# Pairing a minibinder with the edge strand of an acyltransferase domain

The target was an acyltransferase domain-containing protein from Gammaproteobacteria: MSSLLVFPGQGAQQPGMLHRLPTSALADACLRQASEVLGEDALALDSPQALARTRAVQLCLLIAGVANARVLLENGPGADYVAGLSIGAYPAAVVAGALDFGDALRLVSLRGELMQQAYPQGYGMTAIIGLELATVEALLARVHSPDNPVYLANINADSQVVIAGSDAAMAQVAELARSCGVGVAKRLAVSVPSHCPLLEQPAQVLAVAFSRVTLQPPR

The starting binder had 65 residues: SYYRIEFDGKTAYVEYDGNDIEADAPDGWTILDAKVDGNILTVTIQNDDDPDDKIKIYIFNLAAN

The two are predicted to dock like this:
């Protein structure tokens, strides 16, 4: 029997989720490391007020994902596969040994902070499908300016990238992407939709996990 | 906490603290078991063409709002 660990995206967060981690030295160590790296009390991230901000949501999902996985795997053979939807790719990579937990904390904190700064009124997110990451990054560099910002927000899969920025900058990137022959550029309001709010992410994650296992099994 | 789990060969239904979760097995696979422990949903699936080919799936951070 193989094991697959699945790490969900935004929408899976709950108030108090870090306070409800299993009683374990491994979970305590994750919380201590998170607090040290972030320079703030990690347990303050899971209040209803904090979770109104995407930075706290993303950090809670990362910390809880890693802590729960380490406790689950403590006395077992380890995971055969890992998968993650959007932000869930970060705890998946940490558990697979592909990304240091401290580095993941820094990356997620920085991206969350930049996304919060980029999301006043007149800002949003757009999915770009059908271009490689390097091509999208080049388009972002051409369009971005201090008065018209646009950033790379997420990498969901090969040739599926999420950008975030002003409505004008995102529209310019989308137009350039279409002239490069990309199939789709869609403005997003929230996470990728599915058939049920809670099960949308598990169902999508299962589909993504089988795709990753078929092409390149993670470790 | 309180939960109730029902499943058939293709779909698992989970009620957890007033929230409902539904998960579908991929084509060619059958759900053998589903359970919740803490905030982890565990689903076991079996390949329809190979009974010894089973995957235990752990879904973390079960949302309950």
């Amino acid at each position: 029997m193989s094991s697959l660990l699945v790490f969900p995206g935004q929408g899976a967060q709950q108030p108090g989720m870090l306070h409800r981690l299993p009683t374990s030295a491994l979970a305590d160590a994750c919380l201590r490391q998170a607090s040290e790296v972030l320079g703030e009390d990690a347990l303050a991230l899971d209040s209803p007020q904090a979770l109104a901000r995407t930075r706290a949501v993303q950090l809670c999902l990362l910390i809880a994902g890693v802590a729960n996985a380490r406790v689950l795997l403590e006395n077992g053979p380890g995971a055969d596969y890992v998968a993650g939807l959007s932000i869930g790719a970060y705890p998946a990579a940490v558990v697979a040994g592909a990304l240091d937990f401290g580095d993941a904390l820094r990356l997620v904190s920085l991206r969350g902070e930049l996304m919060q700064q980029a999301y006043p009124q007149g800002y949003g997110m757009t999915a770009i499908i059908g271009l490689e990451l390097a091509t999208v990054e080049a388009l972002l560099a051409r369009v971005h300016s201090p008065d018209n910002p646009v950033y790379l927000a997420n990498i969901n899969a090969d040739s599926q990238v999420v950008i975030a920025g002003s409505d004008a900058a995102m529209a310019q990137v989308a137009e350039l992407a279409r002239s490069c022959g990309v199939g789709v550029a869609k403005r997003l309001a929230v996470s990728v939709p599915s058939h049920c709010p809670l099960l949308e992410q598990p169902a999508q994650v299962l589909a993504v996990a089988f795709s990753r296992v078929t092409l390149q099994p993670p470790r | 906490s309180y939960y109730r789990i029902e499943f058939d060969g293709k779909t698992a239904y989970v009620e957890y603290d007033g929230n409902d979760i539904e998960a579908d097995a991929p084509d060619g696979w059958t759900i053998l078991d589903a359970k919740v422990d803490g905030n982890i949903l565990t689903v076991t699936i079996q390949n329809d063409d190979d009974p010894d080919d089973k995957i235990k799936i752990y879904i973390f951070n079960l949302a309950a709002n």

All structures and outcomes here were computed, and none was tested in the laboratory.

The site centred on a strand near the target's N-terminus. The binder's sixth strand ran alongside it, with K54, K56, Y58 and F60 making backbone hydrogen bonds to target S2, L4 and V6. On one side, binder Y58 and F60 lay against target L5 and L72. On the other, binder P26, I45 and I55 met target F210. Each round edited the baseline, the best binder so far.

## Round 1

I21F, I45A, F60Y and A63F together came out far behind in the prediction and were discarded. No reliable pose emerged. Binder F60 had occupied a mostly nonpolar patch including target L5, F7, A69 and L72, where an added hydroxyl may have been hard to bury. Any of the four edits could have contributed, however.

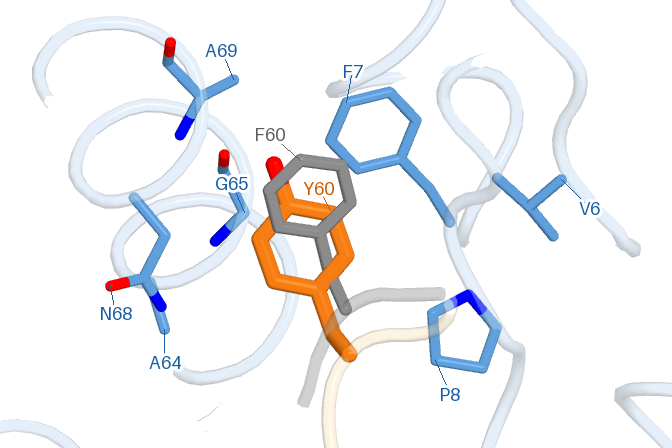
F60Y laid onto the earlier pose near target F7, N68 and A69, with the old side chain gray, the new one orange and target residues blue. These views use one predicted model apiece and draw its polar contacts as dashes; the discussion ignores those that don't recur across predictions.

## Round 2

P26Y and I57M left computed binding about level, so the baseline stayed. In a shifted pose, binder position 26 lost target F210, while M57 kept target L4 but not L206. Those outlying contacts appeared dispensable.

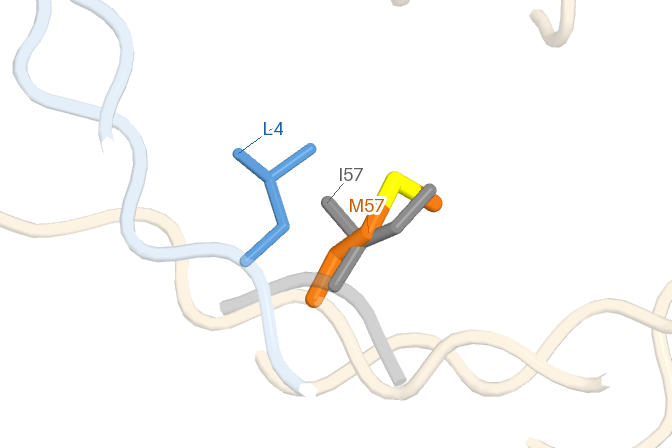
I57M beside target L4, with the old binder laid onto the new pose.

## Round 3

With F60V and L62F, the modelled interaction got stronger, and the variant became the baseline. Binder V60, compact and well suited to a strand, kept the backbone bond to target V6 and the packing against L5 and F7, and also touched G65. Binder F62 traded a backbone bond to target Q14 for contact with P202. The pose moved, bringing binder Y16, I21 and A23 against target P202, A203 and A207. Neither edit could be credited alone.

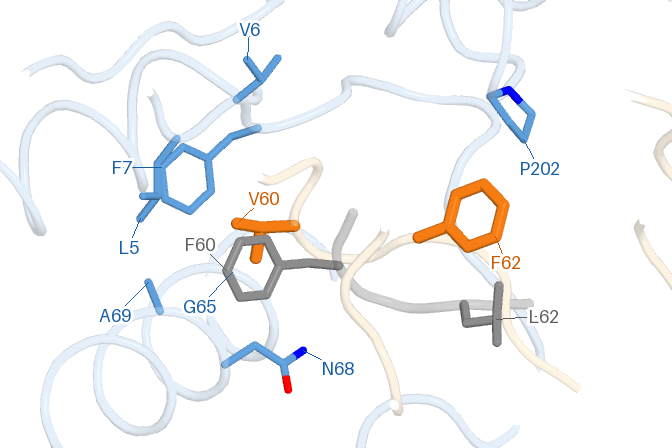
F60V and L62F with target L5, F7, G65 and P202.

## Round 4

N19V, I45M, I55M and F62I underperformed in silico and were dropped. Binder positions 45 and 62 lost their hold on target F210, V213 and P202, and M55 moved from target V213 to S2 and Y81. Binder position 19 had no lasting contact in either form. The reduced nonpolar packing may have contributed.

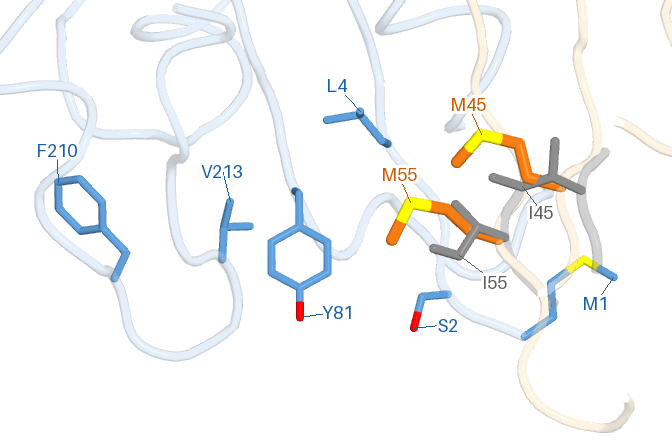
I55M and I45M with target S2, Y81, F210 and V213.

## Round 5

Y16L, I21F, K54L and N61D gave a predicted loss, leaving the baseline in place. Binder L16 gave up tyrosine's hydrogen bond to target Q14, and F21 retained only target A203. Binder D61 still bonded to target G65 and N68 but no longer to the L61 backbone, while L54 behaved as lysine had. The cost could not be assigned to one edit.

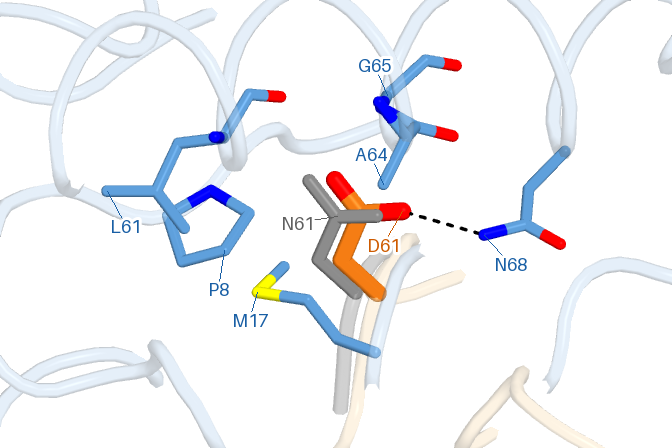
N61D among target L61, A64, G65 and N68.

## Round 6

I21T and A63V made no clear difference to computed binding and were not kept. The smaller, polar binder T21 only grazed target Q201 and A203, and V63 rested on target Q14 as alanine had. Close packing at binder position 21 seemed to matter little.

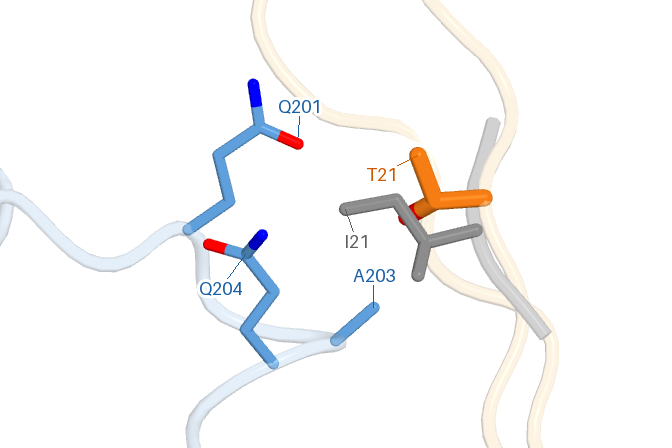
I21T near target Q201, A203 and Q204.

## Round 7

Y16F, I21L, A25L and K56R roughly matched the baseline in silico and did not replace it. Binder positions 16, 21 and 25 lost touch with the target, while binder Y3 and I5 reached target P8 and V6. Binder R56 preserved the bonds to target S2 and L4, as expected for backbone pairing.

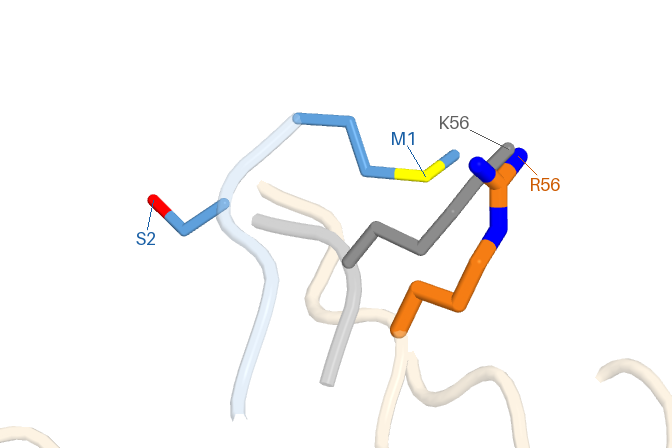
K56R beside target M1 and S2.

## Round 8

After I45K and Y58W, the modelled interaction was about as strong as before, and the baseline stood. The larger ring of binder W58 kept target L5 and L72 and added S3, L73 and A79. Binder K45 lost target F210 and V213, so opposing effects may have cancelled.

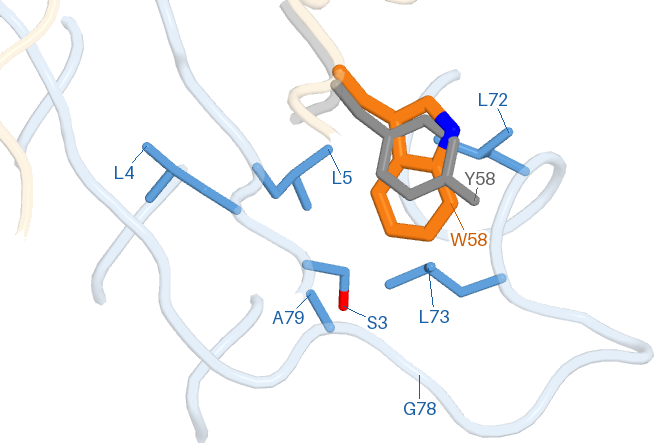
Y58W among target S3, L5, L72, L73 and A79.

## Round 9

Computed binding went down with A23V and P26Y, which were set aside. Binder A23 had sat against target L206, A207 and F210, and P26 against F210 and V213. Neither bulkier replacement held a contact. Crowding may have moved the binder, but the contacts alone did not explain the loss, since similar ones had vanished harmlessly before.

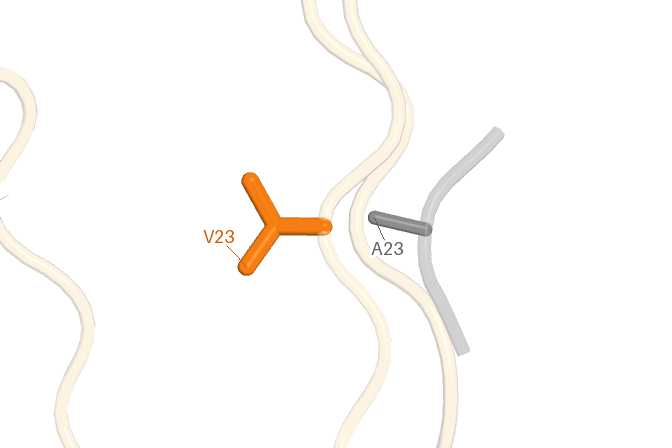
A23V, with the old binder laid onto the new pose and no target residue close enough to draw.

## Round 10

Y16F and I59T came out about even in the prediction and were not adopted. Binder F16 lost target Q14 and P202. Binder T59 only brushed target V6, where isoleucine had packed against V6 and V205. Threonine's branched shape may have sufficed to maintain the strand.

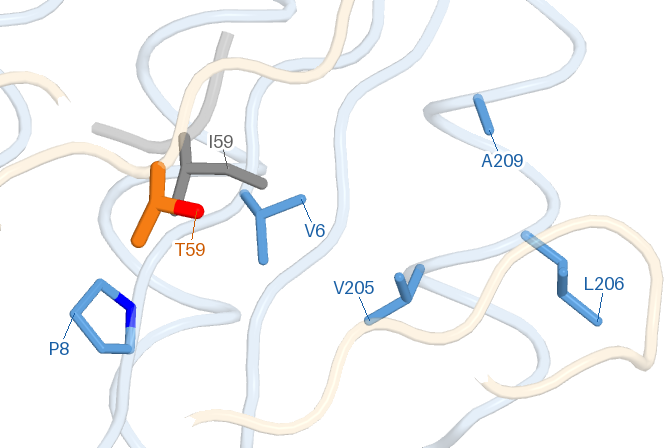
I59T near target V6 and V205.

## Round 11

S1R and V60D caused a large predicted loss and were rejected. The complex had no dependable pose. Binder S1 had scarcely reached target Q14, whereas V60 had nestled against target L5, F7 and G65. Burying a charge there was the likelier problem, consistent with round 1's polar replacement, though neither was tested alone.

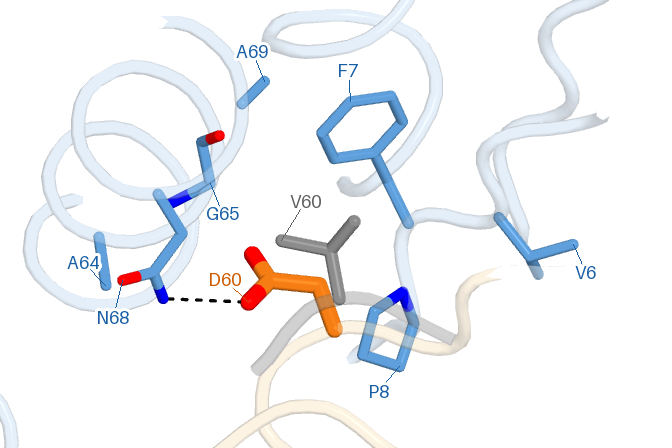
V60D with target V6, F7 and G65.

## Round 12

Y16L and A25L left the modelled interaction essentially unchanged, and the baseline remained. Neither leucine engaged the target. As the pose shifted, binder I21 and A23 left target A203, L206 and A207, and binder I40 met target L72. That flank again seemed optional.

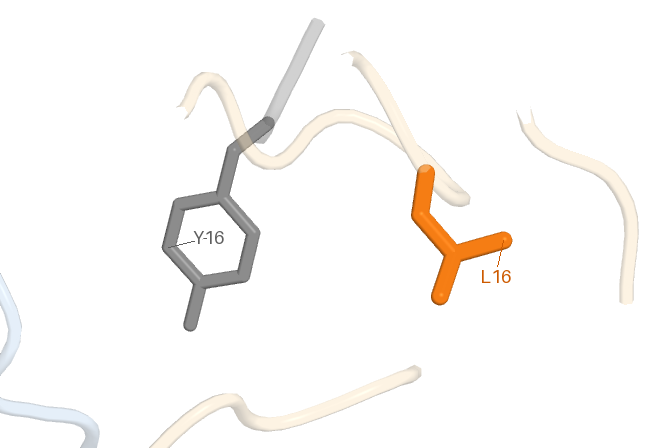
Y16L, with the old binder laid onto the new pose and no target residue within drawing range.

## Round 13

Y13D and F62I outperformed the baseline in silico and were carried forward. Neither new residue made a lasting contact, and binder position 62 lost target P202. Instead, the binder resettled with Y3, I5 and F7 against target P8, V6 and L4. The effect looked indirect, and F62I had also appeared in round 4's losing combination.

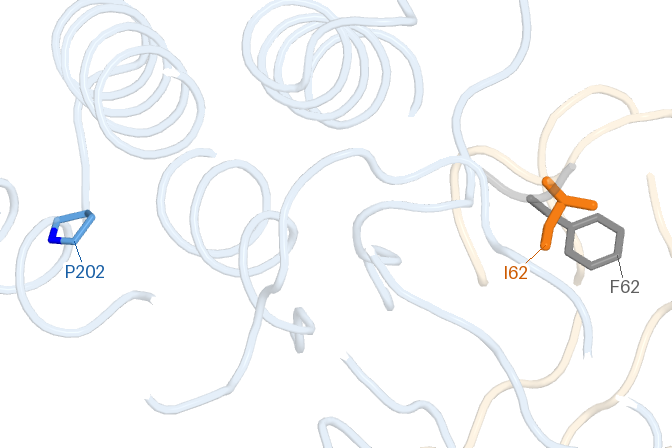
F62I with target P202.

## Round 14

With R4Q and Y58F, computed binding fell sharply, and both were discarded. Binder Q4 lost arginine's hydrogen bond to the target N156 backbone, and the first-strand contacts gained in round 13 disappeared. Binder F58 kept all of tyrosine's contacts, so these did not reveal whether the missing hydroxyl mattered.

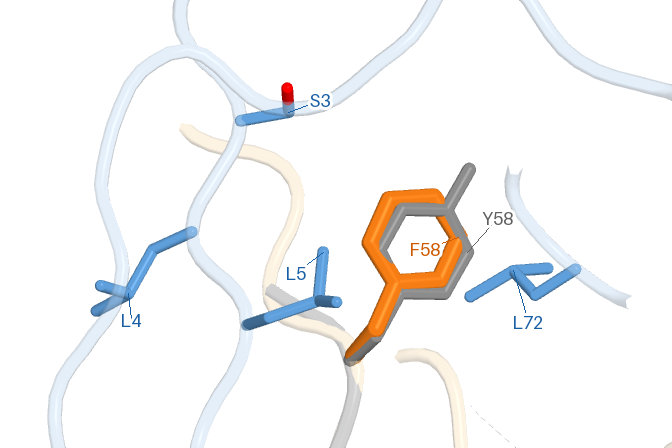
Y58F against target S3, L5 and L72.

## Round 15

F7L and Y58M made the modelled interaction much weaker and were not retained. Binder L7 lost target L4, and M58 kept its backbone bonds and target L5 but lost S3 and L72. Flat aromatic rings may have covered these surfaces better, although round 14 had shown that a ring at 58 was no guarantee.

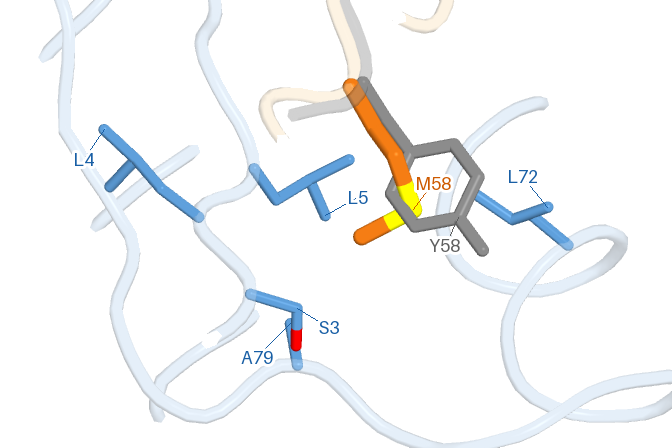
Y58M with target S3, L5 and L72.

## Round 16

Y2M and D13Y came out behind in the prediction, so the baseline held. Binder Y2 had only skimmed target N156 and Q160, and neither new residue touched the target steadily. Binder F7 slipped off target L4. Together with round 13, this hinted that aspartate at 13 helped indirectly, without isolating it.

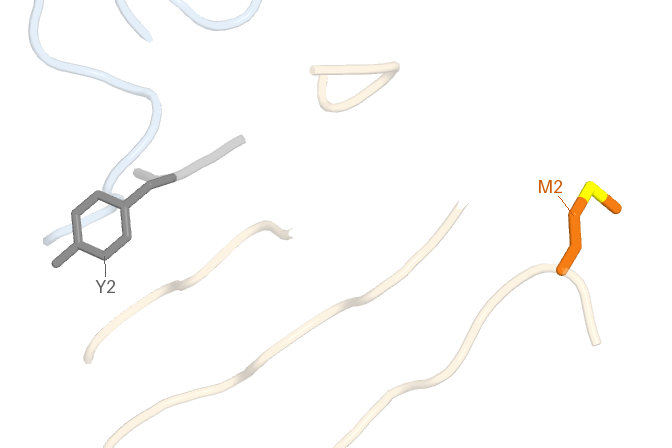
Y2M, with the old binder laid onto the new pose and no target residue near enough to show.

## Round 17

R4H, N61R, I62F and A63K brought a large predicted gain and formed the new baseline. Binder F62 now lay among target Q14, M17, L61 and A64, a largely nonpolar surface suited to a ring. Binder K63 made a backbone hydrogen bond with target R20, and binder D8 bonded to target Y81. Meanwhile, binder H4 hardly touched target N156, and R61 gave up target A64 and N68. The loop's new seating plausibly helped, but no single edit was isolated.

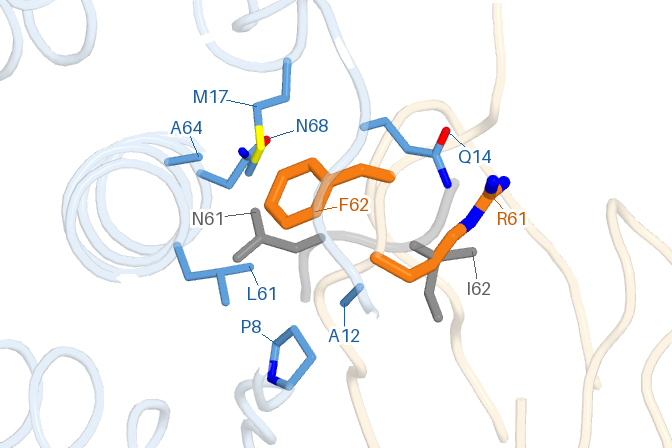
I62F and N61R with target Q14, M17, L61, A64 and N68.

## The resulting design

The best design overall came from round 17: SYYHIEFDGKTADVEYDGNDIEADAPDGWTILDAKVDGNILTVTIQNDDDPDDKIKIYIVRFKAN

It differed from the start by R4H, Y13D, F60V, N61R, L62F and A63K, and came out far ahead in the prediction, with a confidently modelled interface.

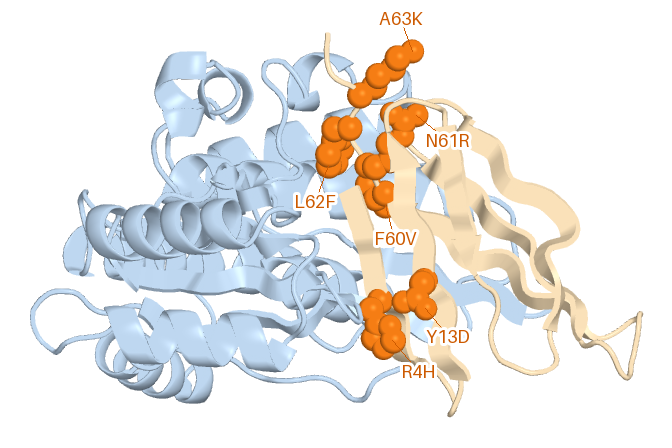
The whole final complex, with the target pale blue, the binder pale orange and side chains that differ from the start as orange spheres.

## What the target wanted

The predictions favored an intact sixth strand, with binder positions 54, 56, 58 and 60 paired to the backbone of target S2, L4 and V6. Position 58 suited tyrosine or tryptophan over target L5 and L72, and position 60 suited nonpolar valine against target F7. Binder I5, F7, I57 and I59 covered target L4 and V6, while binder D8 and N39 supplied hydrogen bonds to target Y81, R20 and N68. Phenylalanine at binder position 62 fitted beside target M17 and L61, though only with the final combination of edits.

The modelled results argued against tyrosine or aspartate at binder position 60, and against phenylalanine or methionine at 58, with the caution that each came with other edits. Packing on the target's flank from Q201 to V213 came and went, and the best design did without it.